The target is a type II toxin of the PemK/MazF family from an unclassified Sphingomonas, and the sequence used here may be one domain of the protein. Toxins of this family typically cut RNA and are held in check by a partner antitoxin. The site of interest combined strands, loops and a helix near the C-terminus, and the binder was a 120-residue nanobody.

Target sequence: MPLPYHPKPGTIVFCDYSTGFRPPEMIKRRLAVTISPKLKRRNDLVTVVPLSTTAPVPTESWHVEMPEDIPEPWGPGPRWAKCDMVATVGYARLNLPHSKHPVTGARRYHQIEIDPAQVDRLRRAVAAAIGLVIEA

Starting nanobody: QVQLQESGGGLVQPGGSLRLSCAASGSLLEIVGMGWYRQTPGNQRELVATIYESGRTNYADSLKGRFTISRENAENTVYLQMNSLKPEDTAIYYCKYSQWTNSNRLQSYWGQGTQVTVSS

In silico complex, binder last:
Amino acid sequence: MPLPYHPKPGTIVFCDYSTGFRPPEMIKRRLAVTISPKLKRRNDLVTVVPLSTTAPVPTESWHVEMPEDIPEPWGPGPRWAKCDMVATVGYARLNLPHSKHPVTGARRYHQIEIDPAQVDRLRRAVAAAIGLVIEA
Amino acid sequence: QVQLQESGGGLVQPGGSLRLSCAASGSLLEIVGMGWYRQTPGNQRELVATIYESGRTNYADSLKGRFTISRENAENTVYLQMNSLKPEDTAIYYCKYSQWTNSNRLQSYWGQGTQVTVSS
């Protein structure tokens, strides 16, 4: 189900990169993290960075390893945010992670938010990817 | 390197309480979070609780309402208050400390583990 609202920065979402994106851009449906606030006079757009299970080699300033204990309804494993692949997308590409209740069959949505300090680190990694130097 | 000092484990009767503590020291960098995992023989370590730098907490679903994690920021010490203990809580409890490196990578450190035994 497409998101009906602007997600809080740091929200883990599924993002559908399959339509309109082409290799070597991010393709397929993937986990991503929202990093932008709702901007004045802009509707239905949010900026995201994708998560990958493949460790970058070498690791660059625009790569951020995600903490391993971020809740995962889809199985364990480390994630890396590839902040050089930042994109602004419409809410229609986004859905909250979800599963079905094993007894009732009702759809369950998972609200997963990363720590605010991690959001800042992702934003700084995006800045590095676009050539902006930010000092702490 | 980082050293973790764990304490507070032991033997307790069902329905009892214990408070675990873990203090991090040494070459500390920018903290991500601290937490507790537990392990029974023949099983993988499972998350119990994590507390992040912001104070945000995350708990395993199976432990709702019985366990509370908290942190003393000035001393990089985390506590796990365990109430209404059951025999199935018997396990080795491990402290975990995670920090950021200068390259946006995680370093994680584990304590030696402290035994918690719940039996009559």

Residues are numbered sequentially along each chain, without an antibody numbering scheme. On the target, the site included a strand from His63 to Glu65, with Thr59 and Ser61 in the loop before it and Pro67, Glu68 and Asp69 in the loop after it. Another loop carried Asp115 into a helix bearing Ala117, Gln118 and Arg121.

Every structure and binding outcome here is a prediction, with no measurement behind it. Each trial was compared with the reference, meaning the best design up to that point. The first reference was the starting nanobody, which could not be placed on the target with confidence.

Trial 1 made two substitutions in CDR3, K96N and N104H, and scored below the reference. The first removed a positive charge, and the second replaced a small amide with an aromatic ring. Neither design had a dependable placement, so there were no contacts to explain the drop, and the pair was discarded.

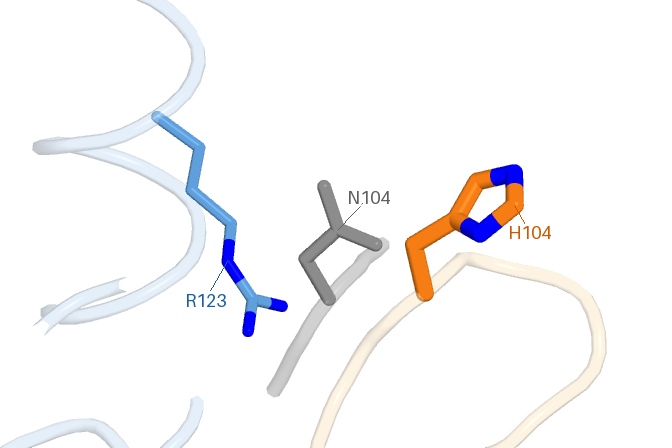
N104H near target Arg123, with the old binder laid onto the new pose; in the close-ups the old side chain is gray, the new one orange and the target's residues blue. In every panel, a dashed line is a polar contact in that particular model; some don't hold up in repeat predictions, and the text doesn't count them.

In trial 2, R56I in CDR2 came with N104Q in CDR3, and computed binding went down. Isoleucine swapped a long, charged side chain for a branched hydrophobic one, while glutamine extended the amide by a carbon. The binding mode was still uncertain, leaving the cause open. The starting sequence remained the reference.

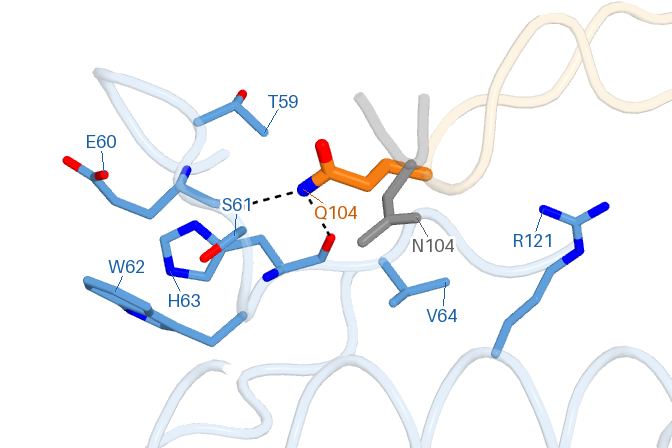
N104Q beside the target stretch from Thr59 to Val64, and Arg121.

Trial 3 tested L29S alone, in CDR1, and the modelled interaction got stronger. The nanobody now settled into an interpretable position, although its new Ser29 had no consistent contact with the target. The benefit was therefore probably indirect. A small polar residue may have suited the shape of the loop better than leucine, but the contacts could not show that. L29S was carried forward.

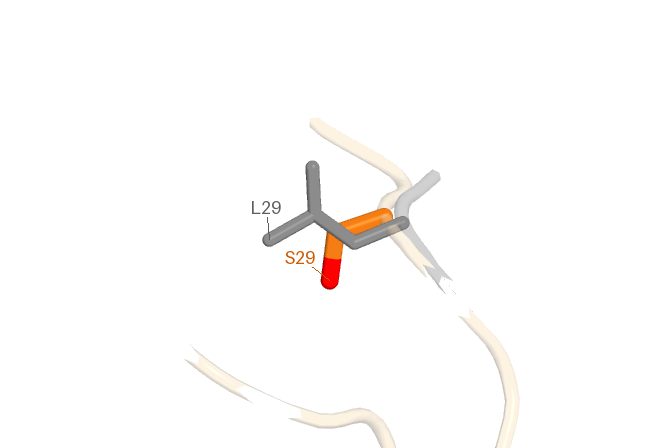
L29S, with no target residue close enough to be drawn.

With N58R in CDR2, trial 4 scored about level with the reference. The nanobody's Asn58 had only grazed the target's Asp69, whereas the longer arginine lay against that residue and hydrogen-bonded to its backbone. No salt bridge appeared, despite the opposite charges. The added contact brought no clear predicted benefit, and the reference kept its asparagine.

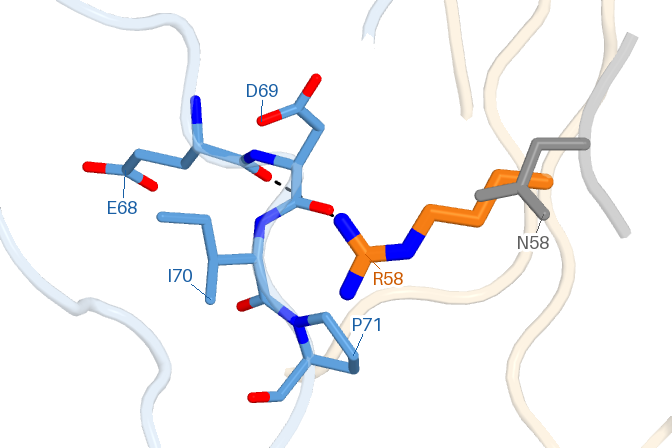
N58R next to target Glu68, Asp69, Ile70 and Pro71.

Trial 5 combined V32W in CDR1 with Y52V in CDR2, and computed binding fell sharply. In the reference, Val32 rested on the target's Pro67, while Tyr52 hydrogen-bonded to Asp69 and leaned against Asp115. The variant could no longer be positioned reliably. Tryptophan may have crowded the proline, and valine had neither the reach nor the hydroxyl of tyrosine. Either could have been responsible, and neither was kept.

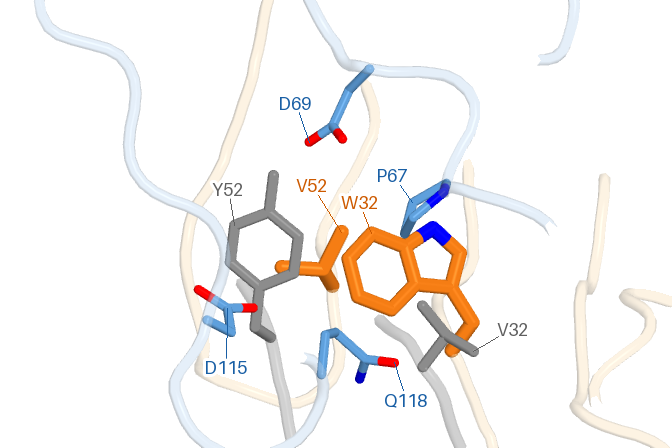
V32W and Y52V among target Pro67, Asp69, Asp115 and Gln118.

The CDR3 substitutions R105N and S108V, in trial 6, left the modelled interaction about as strong as before. Arg105 had hydrogen-bonded to the target's Thr59 and lain against Trp80, and the shorter asparagine only brushed those residues and Glu65. Position 108 stayed clear of any lasting contact as either serine or valine. A salt bridge from the nanobody's Lys96 to the target's Glu68 also disappeared. That so much could go at little cost suggested these contacts were not decisive here. The reference stood.

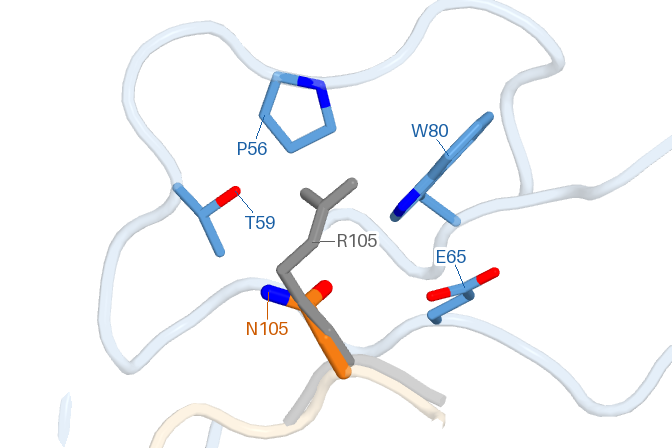
R105N with target Pro56, Thr59, Glu65 and Trp80.

Trial 7 changed CDR2 with S54T and R56S, and scored above the reference. Ser54 had already hydrogen-bonded to the target's Asp115. Threonine kept that bond, added one from its own backbone, and nestled against Asp115 and Ala117. Arg56 had stretched across Ile114 and Asp115 to bond with the backbone of Glu113, while the serine replacing it bonded directly to Asp115. Nearby, the nanobody's Tyr52 came to rest on Pro67, and its Asn58 gained a hydrogen bond to the backbone of Asp69.

Short hydroxyl side chains and backbone amides are good partners for a carboxylate, so gathering them around Asp115 was a plausible source of the gain. This trial could not divide the credit, and both substitutions joined the reference.

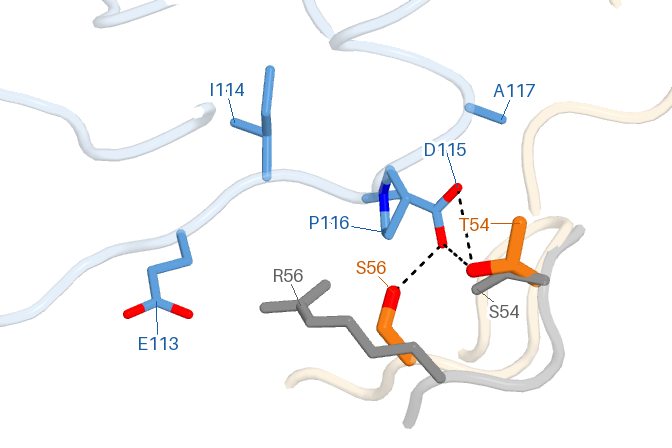
S54T and R56S along the target segment from Glu113 to Ala117.

Y52V and S56H, both in CDR2, put trial 8 far below the new reference. Tyr52 had spanned the target's Pro67 and Asp115 while bonding to Asp69, and Ser56 had bonded to Asp115. With valine and histidine in their places, no trustworthy complex emerged. Y52V had now appeared in two large losses, which pointed toward a need for the ring, although a bulky histidine could also have disturbed the fit around Asp115. The variant was dropped.

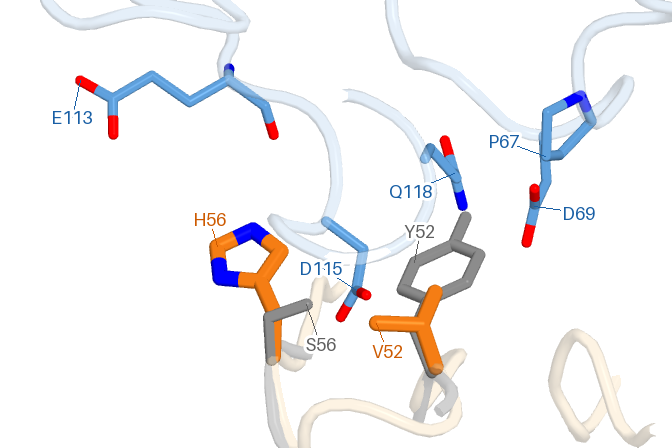
Y52V and S56H laid onto the earlier design's pose, near target Pro67, Asp69, Glu113, Asp115 and Gln118.

In trial 9, K96G and L106S in CDR3 made the modelled interaction much weaker. Lys96 had been only in glancing contact with the target's Glu68, but Leu106 had lain against Glu65 and bonded to it through its own backbone. The variant's placement was too uncertain to read. Serine may have offered too little hydrophobic surface, or glycine may have loosened the base of CDR3. The reference retained both original residues.

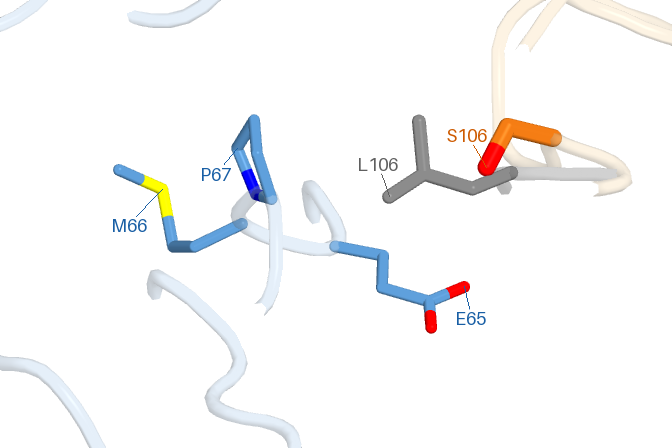
L106S laid onto the earlier design's pose, beside target Glu65, Met66 and Pro67.

Trial 10 paired V32A in CDR1 with N58R in CDR2, and computed binding went up. Val32 had by now been just skimming the target's Pro67 and Gln118, and the smaller alanine sat properly against Pro67. Arg58 preserved the bond that asparagine had made to the backbone of Asp69, while giving up a contact with Pro71.

The surroundings rearranged too. The nanobody's Trp100 moved onto Pro67, Tyr52 gained contact with Glu68, and framework Tyr37 formed a hydrogen bond to Asp69. Meanwhile, its Thr50 and Tyr52 lost their bonds to Asp69, and Asn104 lost one to Arg121. Alanine may have let the proline settle more closely among the aromatic rings. N58R alone had been neutral, but in an earlier background, so V32A could not take sole credit. Both were carried forward.

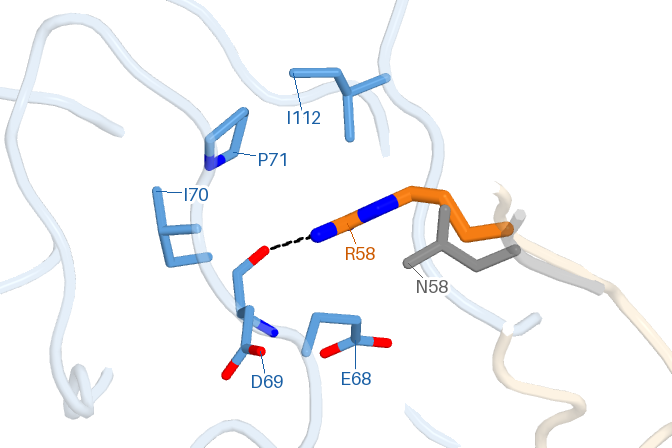
N58R with target Glu68, Asp69, Ile70, Pro71 and Ile112.

For trial 11, CDR2 received Y52W and R58Q, and the design scored below the reference. Tryptophan covered the same target residues as tyrosine: Pro67, Glu68 and Asp115. Glutamine lost the bond to the backbone of Asp69 and only brushed that residue and Glu68. The nanobody's Asn104 regained its bond to Arg121 and rested against it, without rescuing the result. The missing bond at position 58 was the most visible explanation, though the larger ring might also have fitted less well. Neither change was adopted.

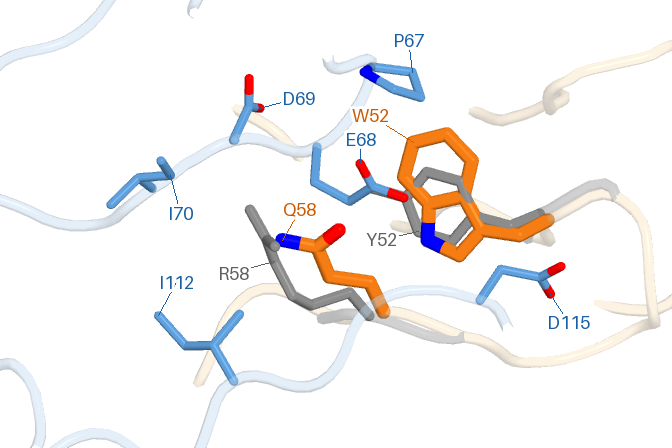
Y52W and R58Q facing target Pro67, Glu68, Asp69 and Asp115.

Computed binding held roughly steady in trial 12, which made T54S in CDR2 and L106F in CDR3. Serine kept the hydrogen bonds to the target's Asp115 and exchanged threonine's close packing for a bond to the backbone of Ala117. Phenylalanine preserved leucine's backbone bond to Glu65 and its contacts with Glu65 and Pro67, and it also reached Met66. The nanobody's Asn104, however, slipped off Val64. Position 106 seemed able to accommodate a larger hydrophobic group, and the reference was unchanged.

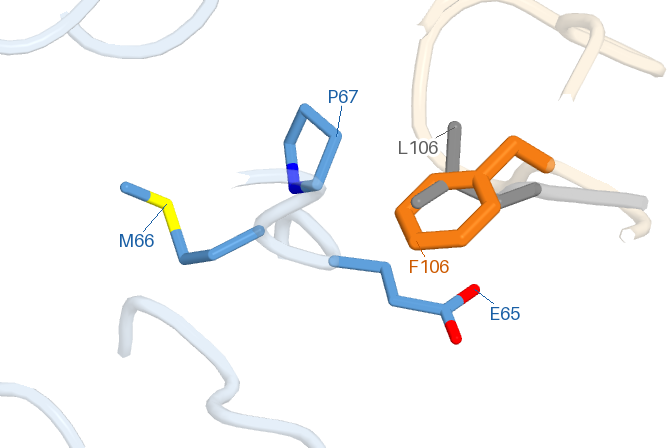
L106F against target Glu65, Met66 and Pro67.

Trial 13 introduced S56G in CDR2 and S103E in CDR3, and the modelled interaction got weaker. Without a hydroxyl, position 56 lost its hydrogen bond to the target's Asp115 and was left hardly in contact. Ser103 had only grazed Arg121, and glutamate bonded to it through the nanobody's backbone, without forming the salt bridge its charge might suggest. The loss at Asp115 may have outweighed that addition. The pair was set aside.

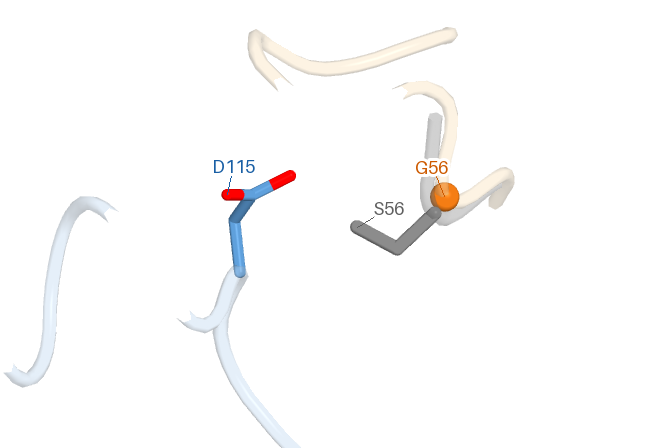
S56G beside target Asp115.

Adjacent CDR3 substitutions, S103Y and N104Y, lowered computed binding in trial 14. Tyr103 made far more contact than serine had, lying against the target's Arg121 and Arg124 and hydrogen-bonding to both. The nanobody's Asp61 also gained a bond to the target's His110. Tyr104 kept the backbone pairing with Glu65 and the contact with Val64, but lost asparagine's bonds to the backbone of target Ser61 and His63, merely resting against Ser61. A compact amide suits exposed backbone groups, and those bonds may have been worth more than the added aromatic surface. Neither tyrosine was retained.

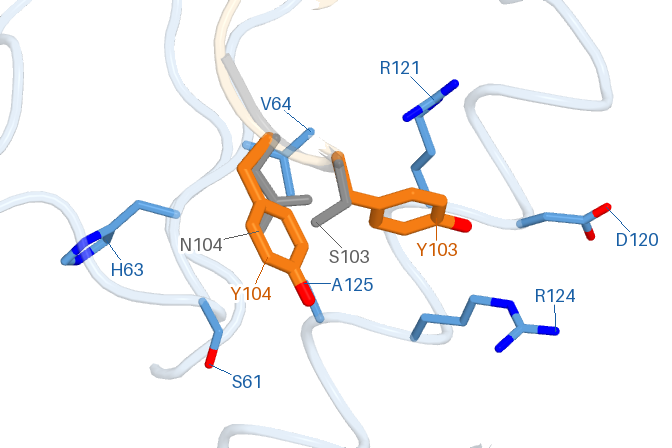
N104Y and S103Y with target Ser61, His63, Val64, Arg121 and Arg124.

Trial 15, with R58S in CDR2 and L106Y in CDR3, scored far below the reference. Serine lost arginine's bond to the backbone of the target's Asp69 and found no stable substitute. Tyr106 kept leucine's contacts and added Met66, much as phenylalanine had. The whole nanobody shifted, and its Arg105 came away from Thr59. Since phenylalanine had been tolerated, suspicion fell on the lost bond at position 58, although tyrosine's extra hydroxyl could not be excluded. The reference stayed in place.

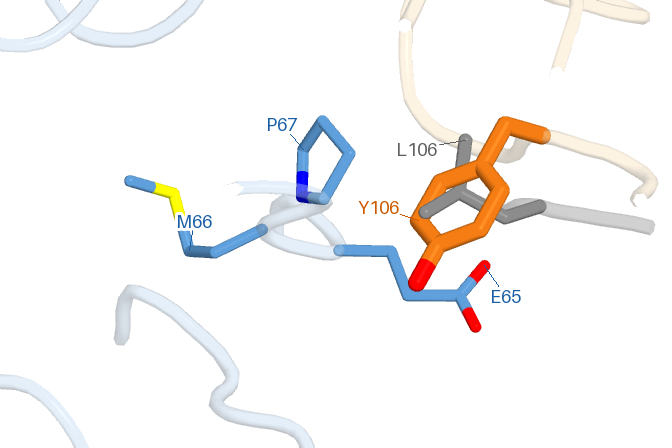
L106Y against target Glu65, Met66 and Pro67.

T54S on its own, in trial 16, left computed binding essentially unchanged. The CDR2 serine again held the target's Asp115 through both side chain and backbone, and bonded to the backbone of Ala117 in place of threonine's packing. The methyl group thus appeared dispensable, which hinted that R56S had mattered more in trial 7, though the background had since changed. Threonine remained in the reference.

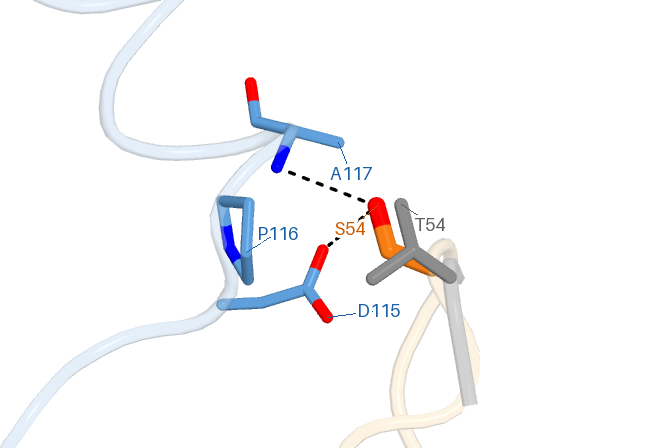
T54S with target Asp115, Pro116 and Ala117.

In trial 17, Y52K in CDR2 and S103T in CDR3 weakened the modelled interaction greatly. Tyr52 had lain across the target's Pro67, Glu68 and Asp115, while Ser103 had scarcely reached Arg121. The variant had no reliable binding mode. Lysine might seem a good match for such acidic neighbors, but a flexible chain lacks the broad face of a ring. That was the likelier problem, though S103T was never tested alone. Neither substitution was kept.

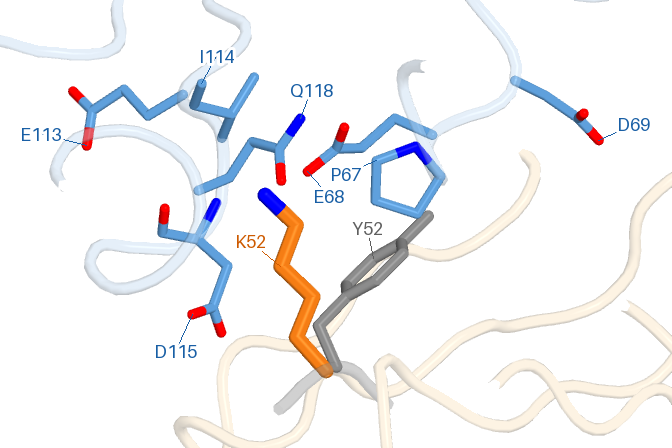
Y52K laid onto the earlier design's pose, among target Pro67, Glu68, Asp69, Asp115 and Gln118.

The best design overall came from trial 10 and carried L29S, V32A, S54T, R56S and N58R. It scored far above the starting nanobody, and its predicted interface was moderately confident.

Final nanobody: QVQLQESGGGLVQPGGSLRLSCAASGSLSEIAGMGWYRQTPGNQRELVATIYETGSTRYADSLKGRFTISRENAENTVYLQMNSLKPEDTAIYYCKYSQWTNSNRLQSYWGQGTQVTVSS

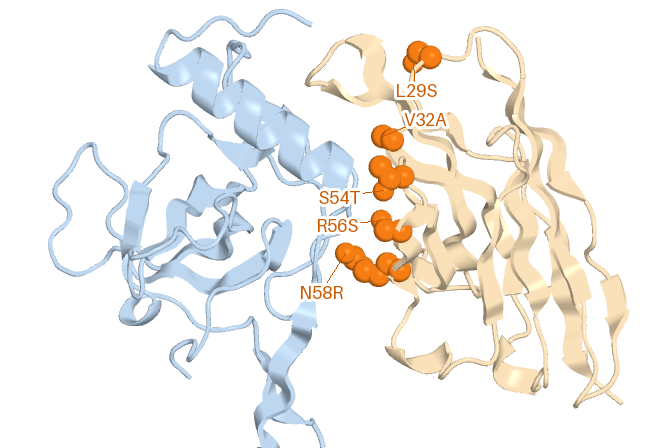
The whole final complex, with the target pale blue, the binder pale orange and the side chains that differ from the start as orange spheres.

For this target, the predictions favored a close fit around Pro67, supplied by a small alanine at nanobody position 32, an aromatic ring at 52, and Trp100 and Leu106 from CDR3. They favored short hydroxyl side chains facing Asp115, with serine or threonine at 54 and serine at 56. At the target's Asp69, they favored a residue at 58 that bonded to the backbone, as arginine and asparagine could, with Tyr37 in support. Along the target's Ser61 to Glu65, the preferred arrangement was Asn104 bonding to the backbone and leucine or phenylalanine at 106. Serine was preferred to leucine at 29, away from the interface. A salt bridge from the nanobody's Glu30 to Arg121 and a contact from its Glu53 to Ala117 were present but untested.

The predictions argued against removing the ring at 52, replacing Ser56 with glycine or histidine, putting bulk at 32 or 104, and using serine at 58 or 106, although all of these were tried alongside another change. Extra contacts or a complementary charge were not enough by themselves, and the favored designs kept their packing on Pro67 together with their hydrogen bonds to Asp115 and the target's backbone.